The target is an RrF2 family transcriptional regulator from Fusobacterium.

Target sequence: MKVTKETYYAIKMLKYLSKAGNEKVVPAREISNNEIPFIFALRILSKLVDKGLLESFRGTKGGFRLKKDEISYYEIIKVIQPDFNTLKYMKNIKKNDELILEFKNIRNEIDESLKKMKITKINSSI

Starting minibinder sequence: MLQEEKQRLIDEYAAVERRRGRMDKSTRVFIRYLRPYPFTEKDLRQLRERIRRLESGERDPFDEEI

All structures and binding effects described here are computed predictions that only experiments could confirm.

## Candidate 1: T40S

The binder mutation T40S left the modelled interaction about as strong as in the starting design. T40, in a binder loop, only grazed the target's R29, and serine made no lasting target contact. The methyl group it gave up seemed to have contributed little, and the starting sequence remained the working design.

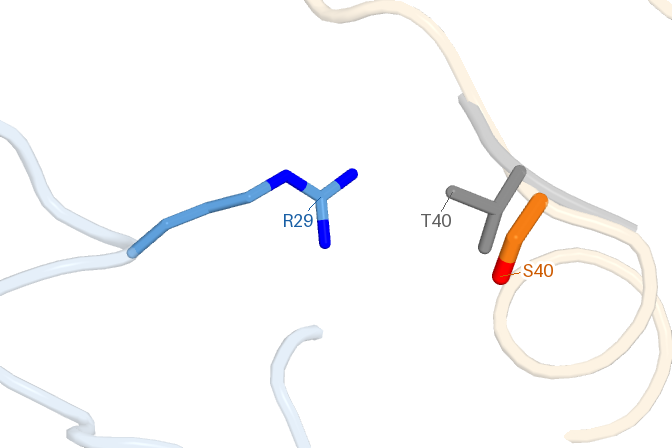
T40S near target R29, with the old side chain in gray, the new one in orange and target residues in blue. Dashes in these pictures mark polar contacts in a single prediction; the text goes by what most predictions agree on, which may be fewer bonds.

## Candidate 2: Y33V, E65D, I66L

Together, Y33V, E65D and I66L had a neutral predicted effect and were not kept. In binder helix 2, Y33 had rested against target L42 and F64, which the smaller valine hardly reached, and binder L34 also lost touch with L42. In the binder's C-terminal tail, D65 added a salt bridge to target K2. L66 preserved isoleucine's backbone hydrogen bond to target V3 and its packing against V3, K5 and Y8. Gains and losses may have cancelled, or each may have been small.

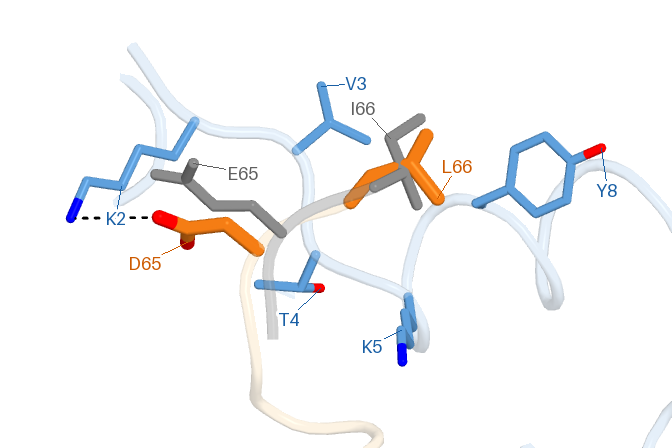
I66L and E65D beside target K2, V3, T4, K5 and Y8.

## Candidate 3: P61Q

P61Q scored level with the working design. Proline and glutamine both lay against target F40, so this binder loop position apparently did not need proline's rigid ring to make that contact. The mutation was not carried forward.

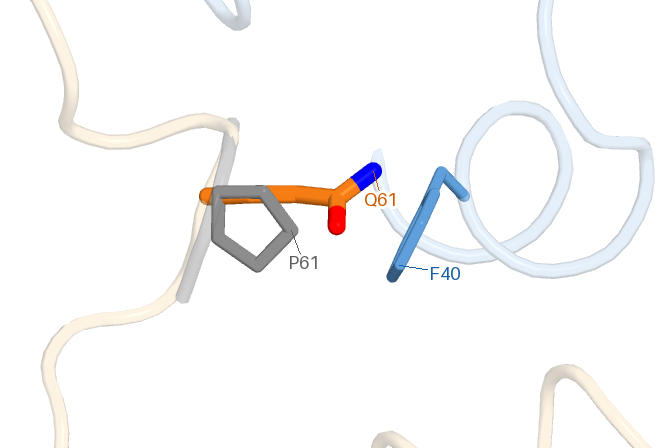
P61Q next to target F40.

## Candidate 4: S26F, R59S, E65P

With S26F, R59S and E65P, the modelled interaction got weaker, and all three were dropped. S26, in binder helix 2, had hydrogen-bonded to target D50. Phenylalanine has no hydroxyl for that bond and lay against target R43, S46 and K47 instead. Binder K25 also lost contact with target D50, L34 with target L42, and Q46 its hydrogen bond to the backbone of target I39.

Binder position 59 had no lasting contact in either form, and P65 still touched target K2. Crowding by the new ring was a plausible cause, though it was never tested alone.

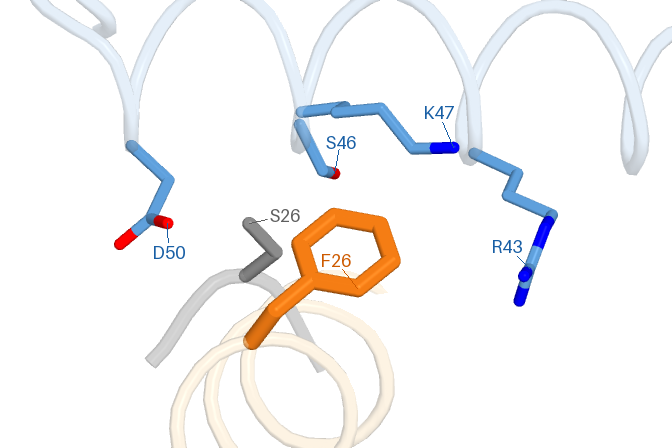
S26F among target R43, S46, K47 and D50.

## Candidate 5: D63E

D63E made no appreciable difference to predicted binding. In the binder's tail, D63 sat near the target's similarly charged E6, while the longer glutamate only brushed T4 and E6. Any relief from repulsion seemed too small to matter, and D63 stayed.

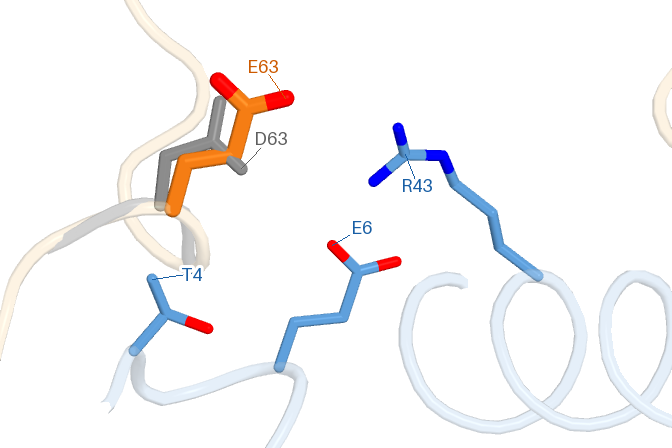
D63E with target T4, E6 and R43.

## Candidate 6: E65T

The predicted effect of E65T was also neutral. Threonine leaned on target K2 as glutamate had, suggesting that a negative charge was not essential at this tail position. The working design kept E65.

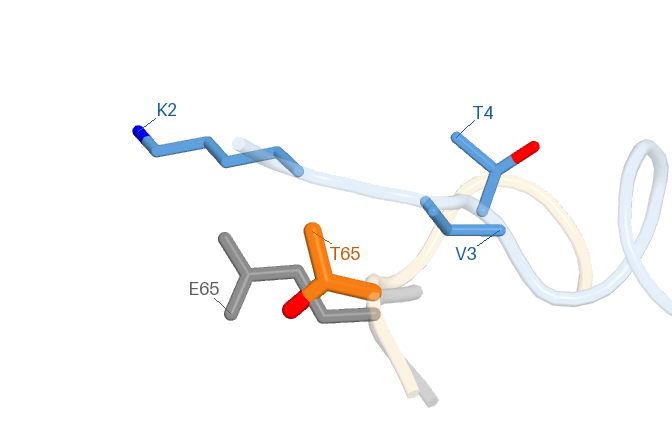
E65T alongside target K2, V3 and T4.

## Candidate 7: V29I

V29I scored above the starting sequence and became the working design. Valine in binder helix 2 had touched target S46, and isoleucine, one carbon larger, reached D50 as well. Hydrogen bonds involving backbone atoms also appeared between binder S26 and target D50, and between binder F30 and target S46. The extra hydrophobic bulk probably filled space and helped seat the helix against the target.

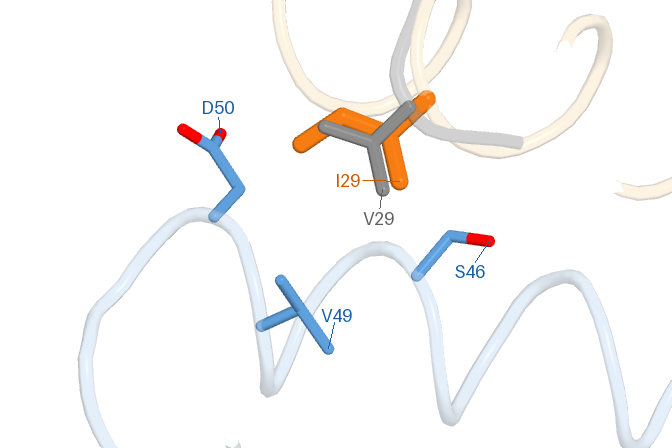
V29I facing target S46, V49 and D50.

## Candidate 8: Y37W, E65Q, I66N

The combination of Y37W, E65Q and I66N had a negative predicted effect and was discarded. In the loop after binder helix 2, tryptophan kept tyrosine's contacts with target R29 and F38. The tail changed more. Q65 lacked the salt bridge that E65 made with target K2 in the working design, and polar N66 gave up isoleucine's hold on target V3, K5 and Y8.

Binder E64 also lost its backbone hydrogen bond to target K5, and binder D60 its salt bridge to target R43. This suggested that the tail had come loose without a hydrophobic anchor, although no single mutation could be blamed.

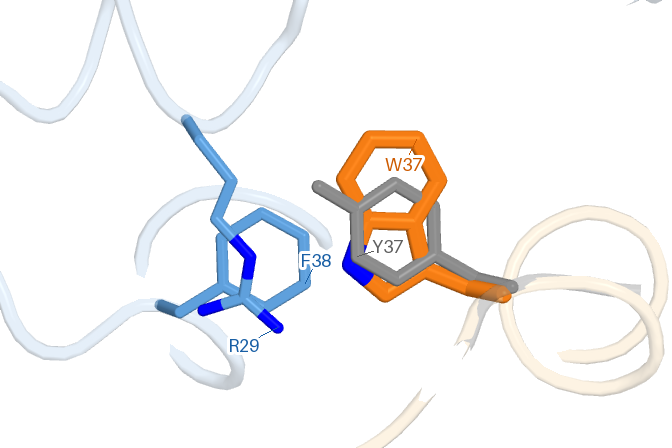
Y37W against target R29 and F38.

## Candidate 9: Y37D, T40W, I66Y

Y37D, T40W and I66Y together scored far below the working design and were rejected. Aspartate at binder position 37 still met target F38 but lost R29, against which the new W40 now lay. Y66 retained the backbone hydrogen bond to target V3, yet its side chain no longer nestled against V3, K5 and Y8. A new hydrogen bond joined binder K42 to target N34. Trading an aromatic ring for a charge and losing the tail's packing could both have been costly.

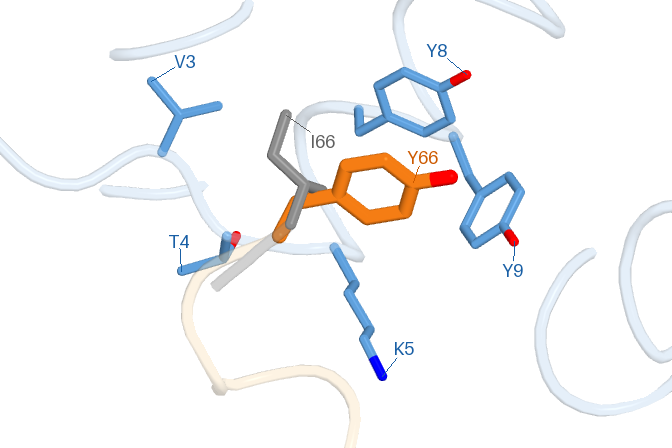
I66Y near target V3, T4, K5, Y8 and Y9.

## Candidate 10: F30T

F30T weakened the modelled interaction. From binder helix 2, the phenylalanine ring had covered target I39, L42 and R43. Threonine kept only L42 of these, while adding a side-chain hydrogen bond to target S46. Nearby contacts rearranged, with binder S26 losing both its packing and its backbone hydrogen bond to target D50. A small polar group appeared to be a poor substitute for a ring on this largely hydrophobic patch, so F30 stayed.

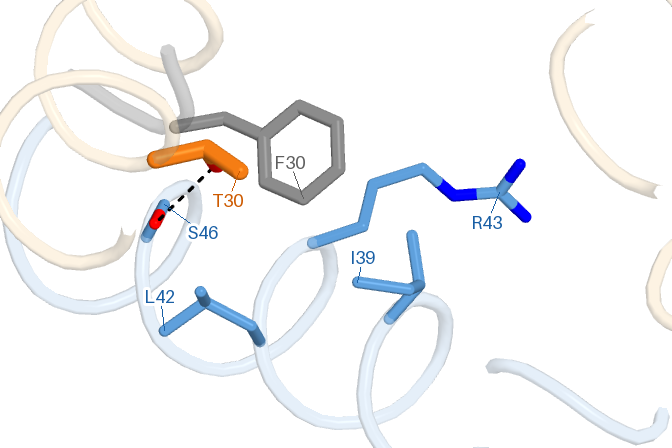
F30T over target I39, L42, R43 and S46.

## Candidate 11: D43K

After D43K, the predicted effect was negative. D43, in binder helix 3, had formed a salt bridge with target R29. Lysine reversed the charge and lay against target F38 instead, while binder Y33 shifted from target S46 and S56 toward A28 and G63. Losing the charge pair was the likeliest explanation, and the mutation was dropped.

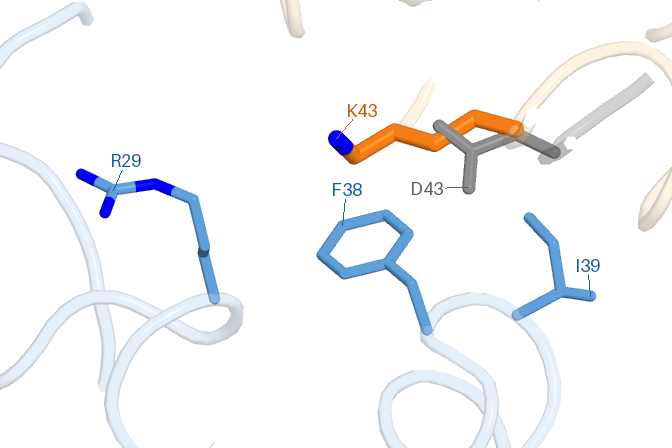
D43K with target R29, F38 and I39.

## Candidate 12: P38A, F39I, D43S

The candidate carrying P38A, F39I and D43S scored below the working design and was set aside. Binder A38 kept proline's backbone hydrogen bond to target R29. Next to it in the loop, isoleucine lost phenylalanine's contact with target I39 and only skimmed R29. Binder S43 touched target I39 but could not form the salt bridge to R29. Either loss may have mattered, despite new packing of binder L34 on target I39 and binder Y37 on target L42.

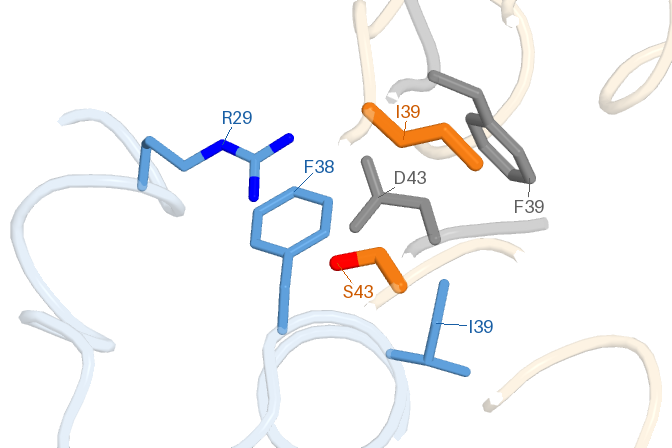
D43S and F39I beside target R29, F38 and I39.

## Candidate 13: D43A

With D43A alone, the modelled interaction again got weaker, and aspartate was retained. Alanine lost the salt bridge to target R29 and scarcely reached F38 and I39. Because it added neither bulk nor positive charge, this result suggested that the acidic group itself was valuable.

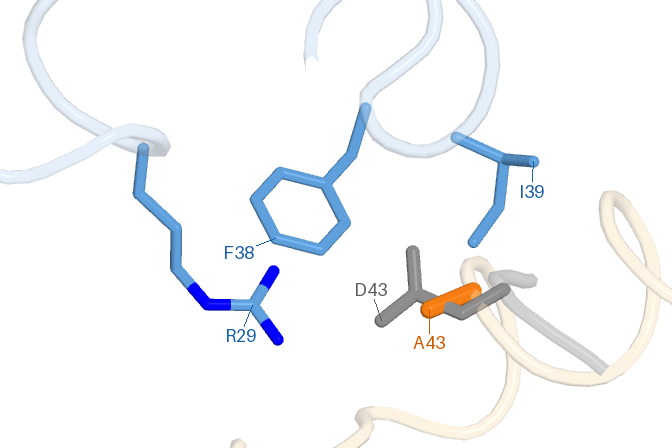
D43A near target R29, F38 and I39.

## Candidate 14: Y33S, F62W, E65Q

Y33S, F62W and E65Q scored on a par with the working design and were not adopted. Binder Y33 had lain against target L42, S46, S56 and F64 and hydrogen-bonded to S56, whereas serine was hardly in contact. In the tail, W62 reproduced phenylalanine's packing on target K5, Y9, P37 and F40 and its backbone hydrogen bond to E6. Q65 touched target K2 without a salt bridge, and binder I29 picked up target V49.

The contacts did not readily explain the even result. As in candidate 2, shrinking Y33 was tolerated, at least alongside other mutations.

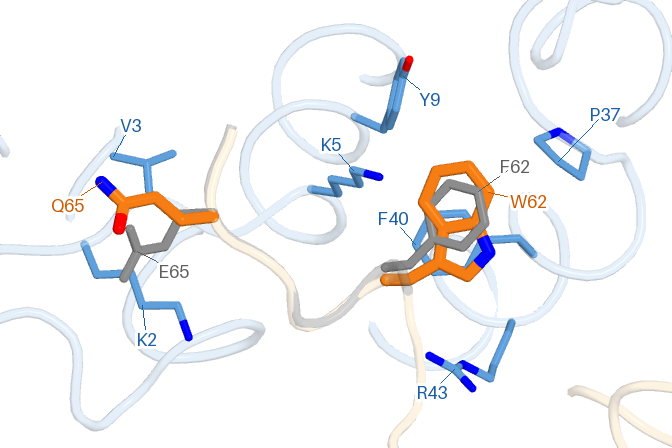
F62W and E65Q with target K2, V3, K5, Y9, P37, F40 and R43.

## Candidate 15: D43F

D43F had a strongly negative predicted effect and was discarded. The ring settled against target F38 and I39 at the expense of the R29 salt bridge. Binder P38 lost its backbone hydrogen bond to target R29, binder F39 its packing on target I39, and binder Q46 its hydrogen bond to the backbone of target F38. Although binder L47 and P61 gained hydrophobic contacts, the bulky ring probably disturbed its neighbours, compounding the loss of charge common to every replacement of D43.

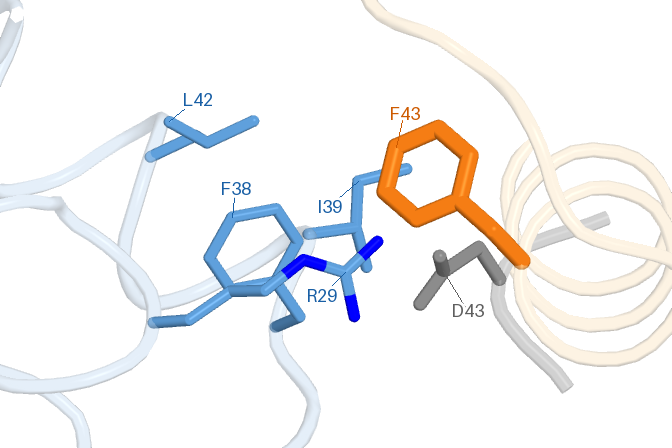
D43F among target R29, F38, I39 and L42.

## Candidate 16: F62D

F62D strengthened the modelled interaction and was carried into the working design. Aspartate abandoned the ring's packing on target K5, Y9, P37 and F40 and the backbone hydrogen bond to E6. It formed a salt bridge with target K47, despite lying close to the negatively charged E6. Target R43 lost its salt bridge with binder D60 and gained hydrogen bonds with binder S26 and T27.

Since tryptophan here had brought no net change in candidate 14, an acid may have suited this position better than a ring, both by pairing with a nearby positive charge and by letting the interface rearrange.

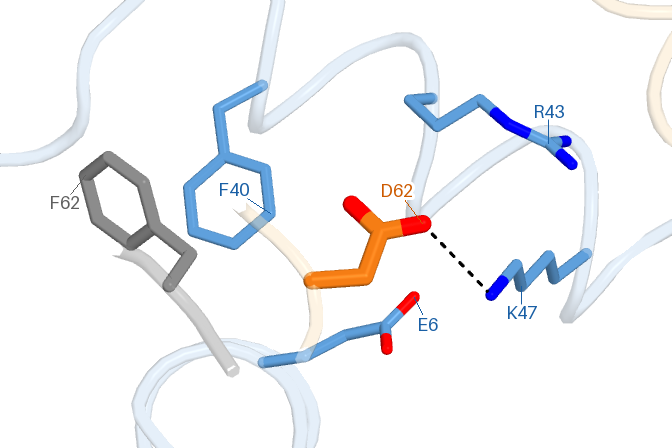
F62D with target E6, F40, R43 and K47, with the old binder laid onto the new pose.

## Candidate 17: K25R, P38K, I66L

K25R, P38K and I66L scored above the working design, and all three were kept. Each preserved its predecessor's contacts. R25, in binder helix 2, made the salt bridge to target D50, binder K38 the backbone hydrogen bond to target R29, and binder L66 the tail's contacts with target V3, K5 and Y8.

The differences lay elsewhere. Binder S26 moved its backbone hydrogen bond from target D50 to S46, Y37 left target R29 and took over L42 from Y33, and L47 reached target I39. A subtly better fit was possible, but the contacts singled out no mutation.

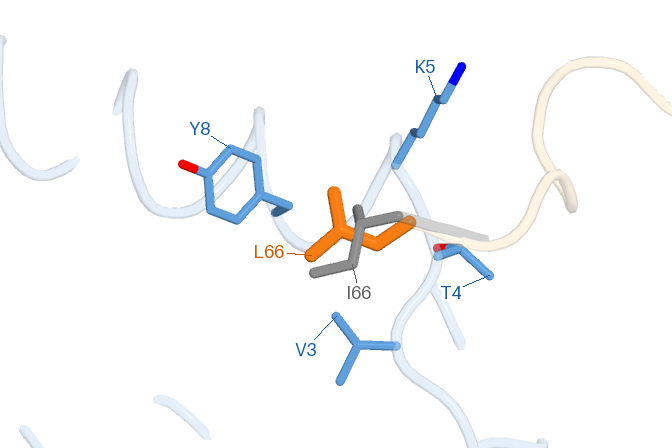
I66L against target V3, T4, K5 and Y8.

## Candidate 18: L2I, I29M, P36E

With L2I, I29M and P36E, the predicted effect was positive, and the candidate became the working design. Position 2, in binder helix 1, stayed clear of the target. Flexible M29 traded isoleucine's contact with target S46 for V49 while keeping D50. At the end of binder helix 2, where proline had made no lasting contact, E36 formed a salt bridge with target R58, perhaps offsetting repulsion between R58 and binder R32. Binder Y33 regained target L42, and Y37 reached target A28. Both the packing and the charge pair could have helped, but their effects were not separated.

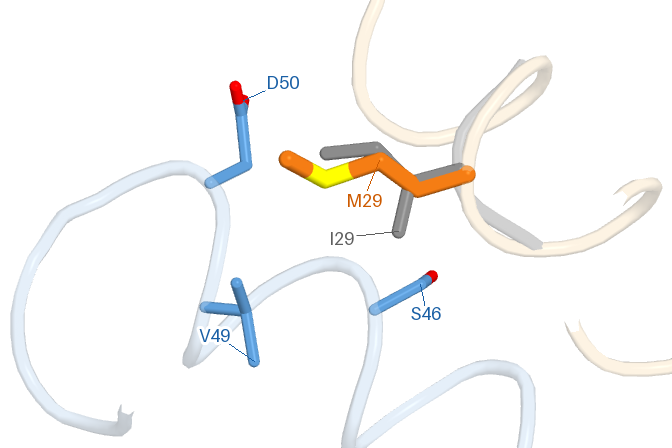
I29M facing target S46, V49 and D50.

## What the predictions favor

Candidate 18 was the best design overall, scoring far above the start with a confidently predicted interface. It carried L2I, K25R, V29M, P36E, P38K, F62D and I66L.

Final sequence: MIQEEKQRLIDEYAAVERRRGRMDRSTRMFIRYLREYKFTEKDLRQLRERIRRLESGERDPDDEEL

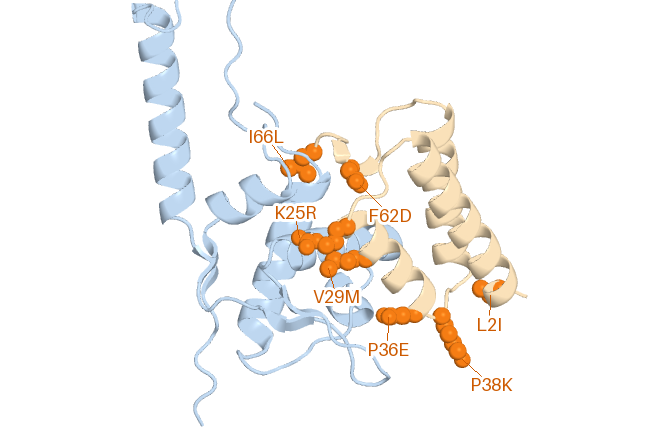
The final complex, with the target in pale blue, the binder in pale orange and side chains that differ from the start as orange spheres.

The predictions favored a hydrophobic face on binder helix 2 and the following loop. This meant a ring at position 30 over target I39, L42 and R43, and a nonpolar side chain larger than valine at 29, near target V49 and D50. Aromatic Y37 and F39 extended this face, and binder Q46 hydrogen-bonded to the backbone of target F38 and I39.

Around that face, the models favored complementary charges. The clearest cases were aspartate at binder position 43 for target R29, and at 62 for target K47 and, in the final design, R43. With less direct evidence, they supported an acid at 36 for target R58, a base at 25 for target D50, and a small hydrogen-bonding residue at 26. The tail fared best with isoleucine or leucine at 66 against target V3, K5 and Y8, while binder positions 33, 40, 61, 63 and 65 tolerated some change.

The predictions argued against replacing binder D43, especially with a bulky ring, and against swapping F30 for a small polar residue. Phenylalanine at 26, aspartate or tryptophan at 37, and asparagine or tyrosine at 66 also warranted caution, though each was tested only in combination.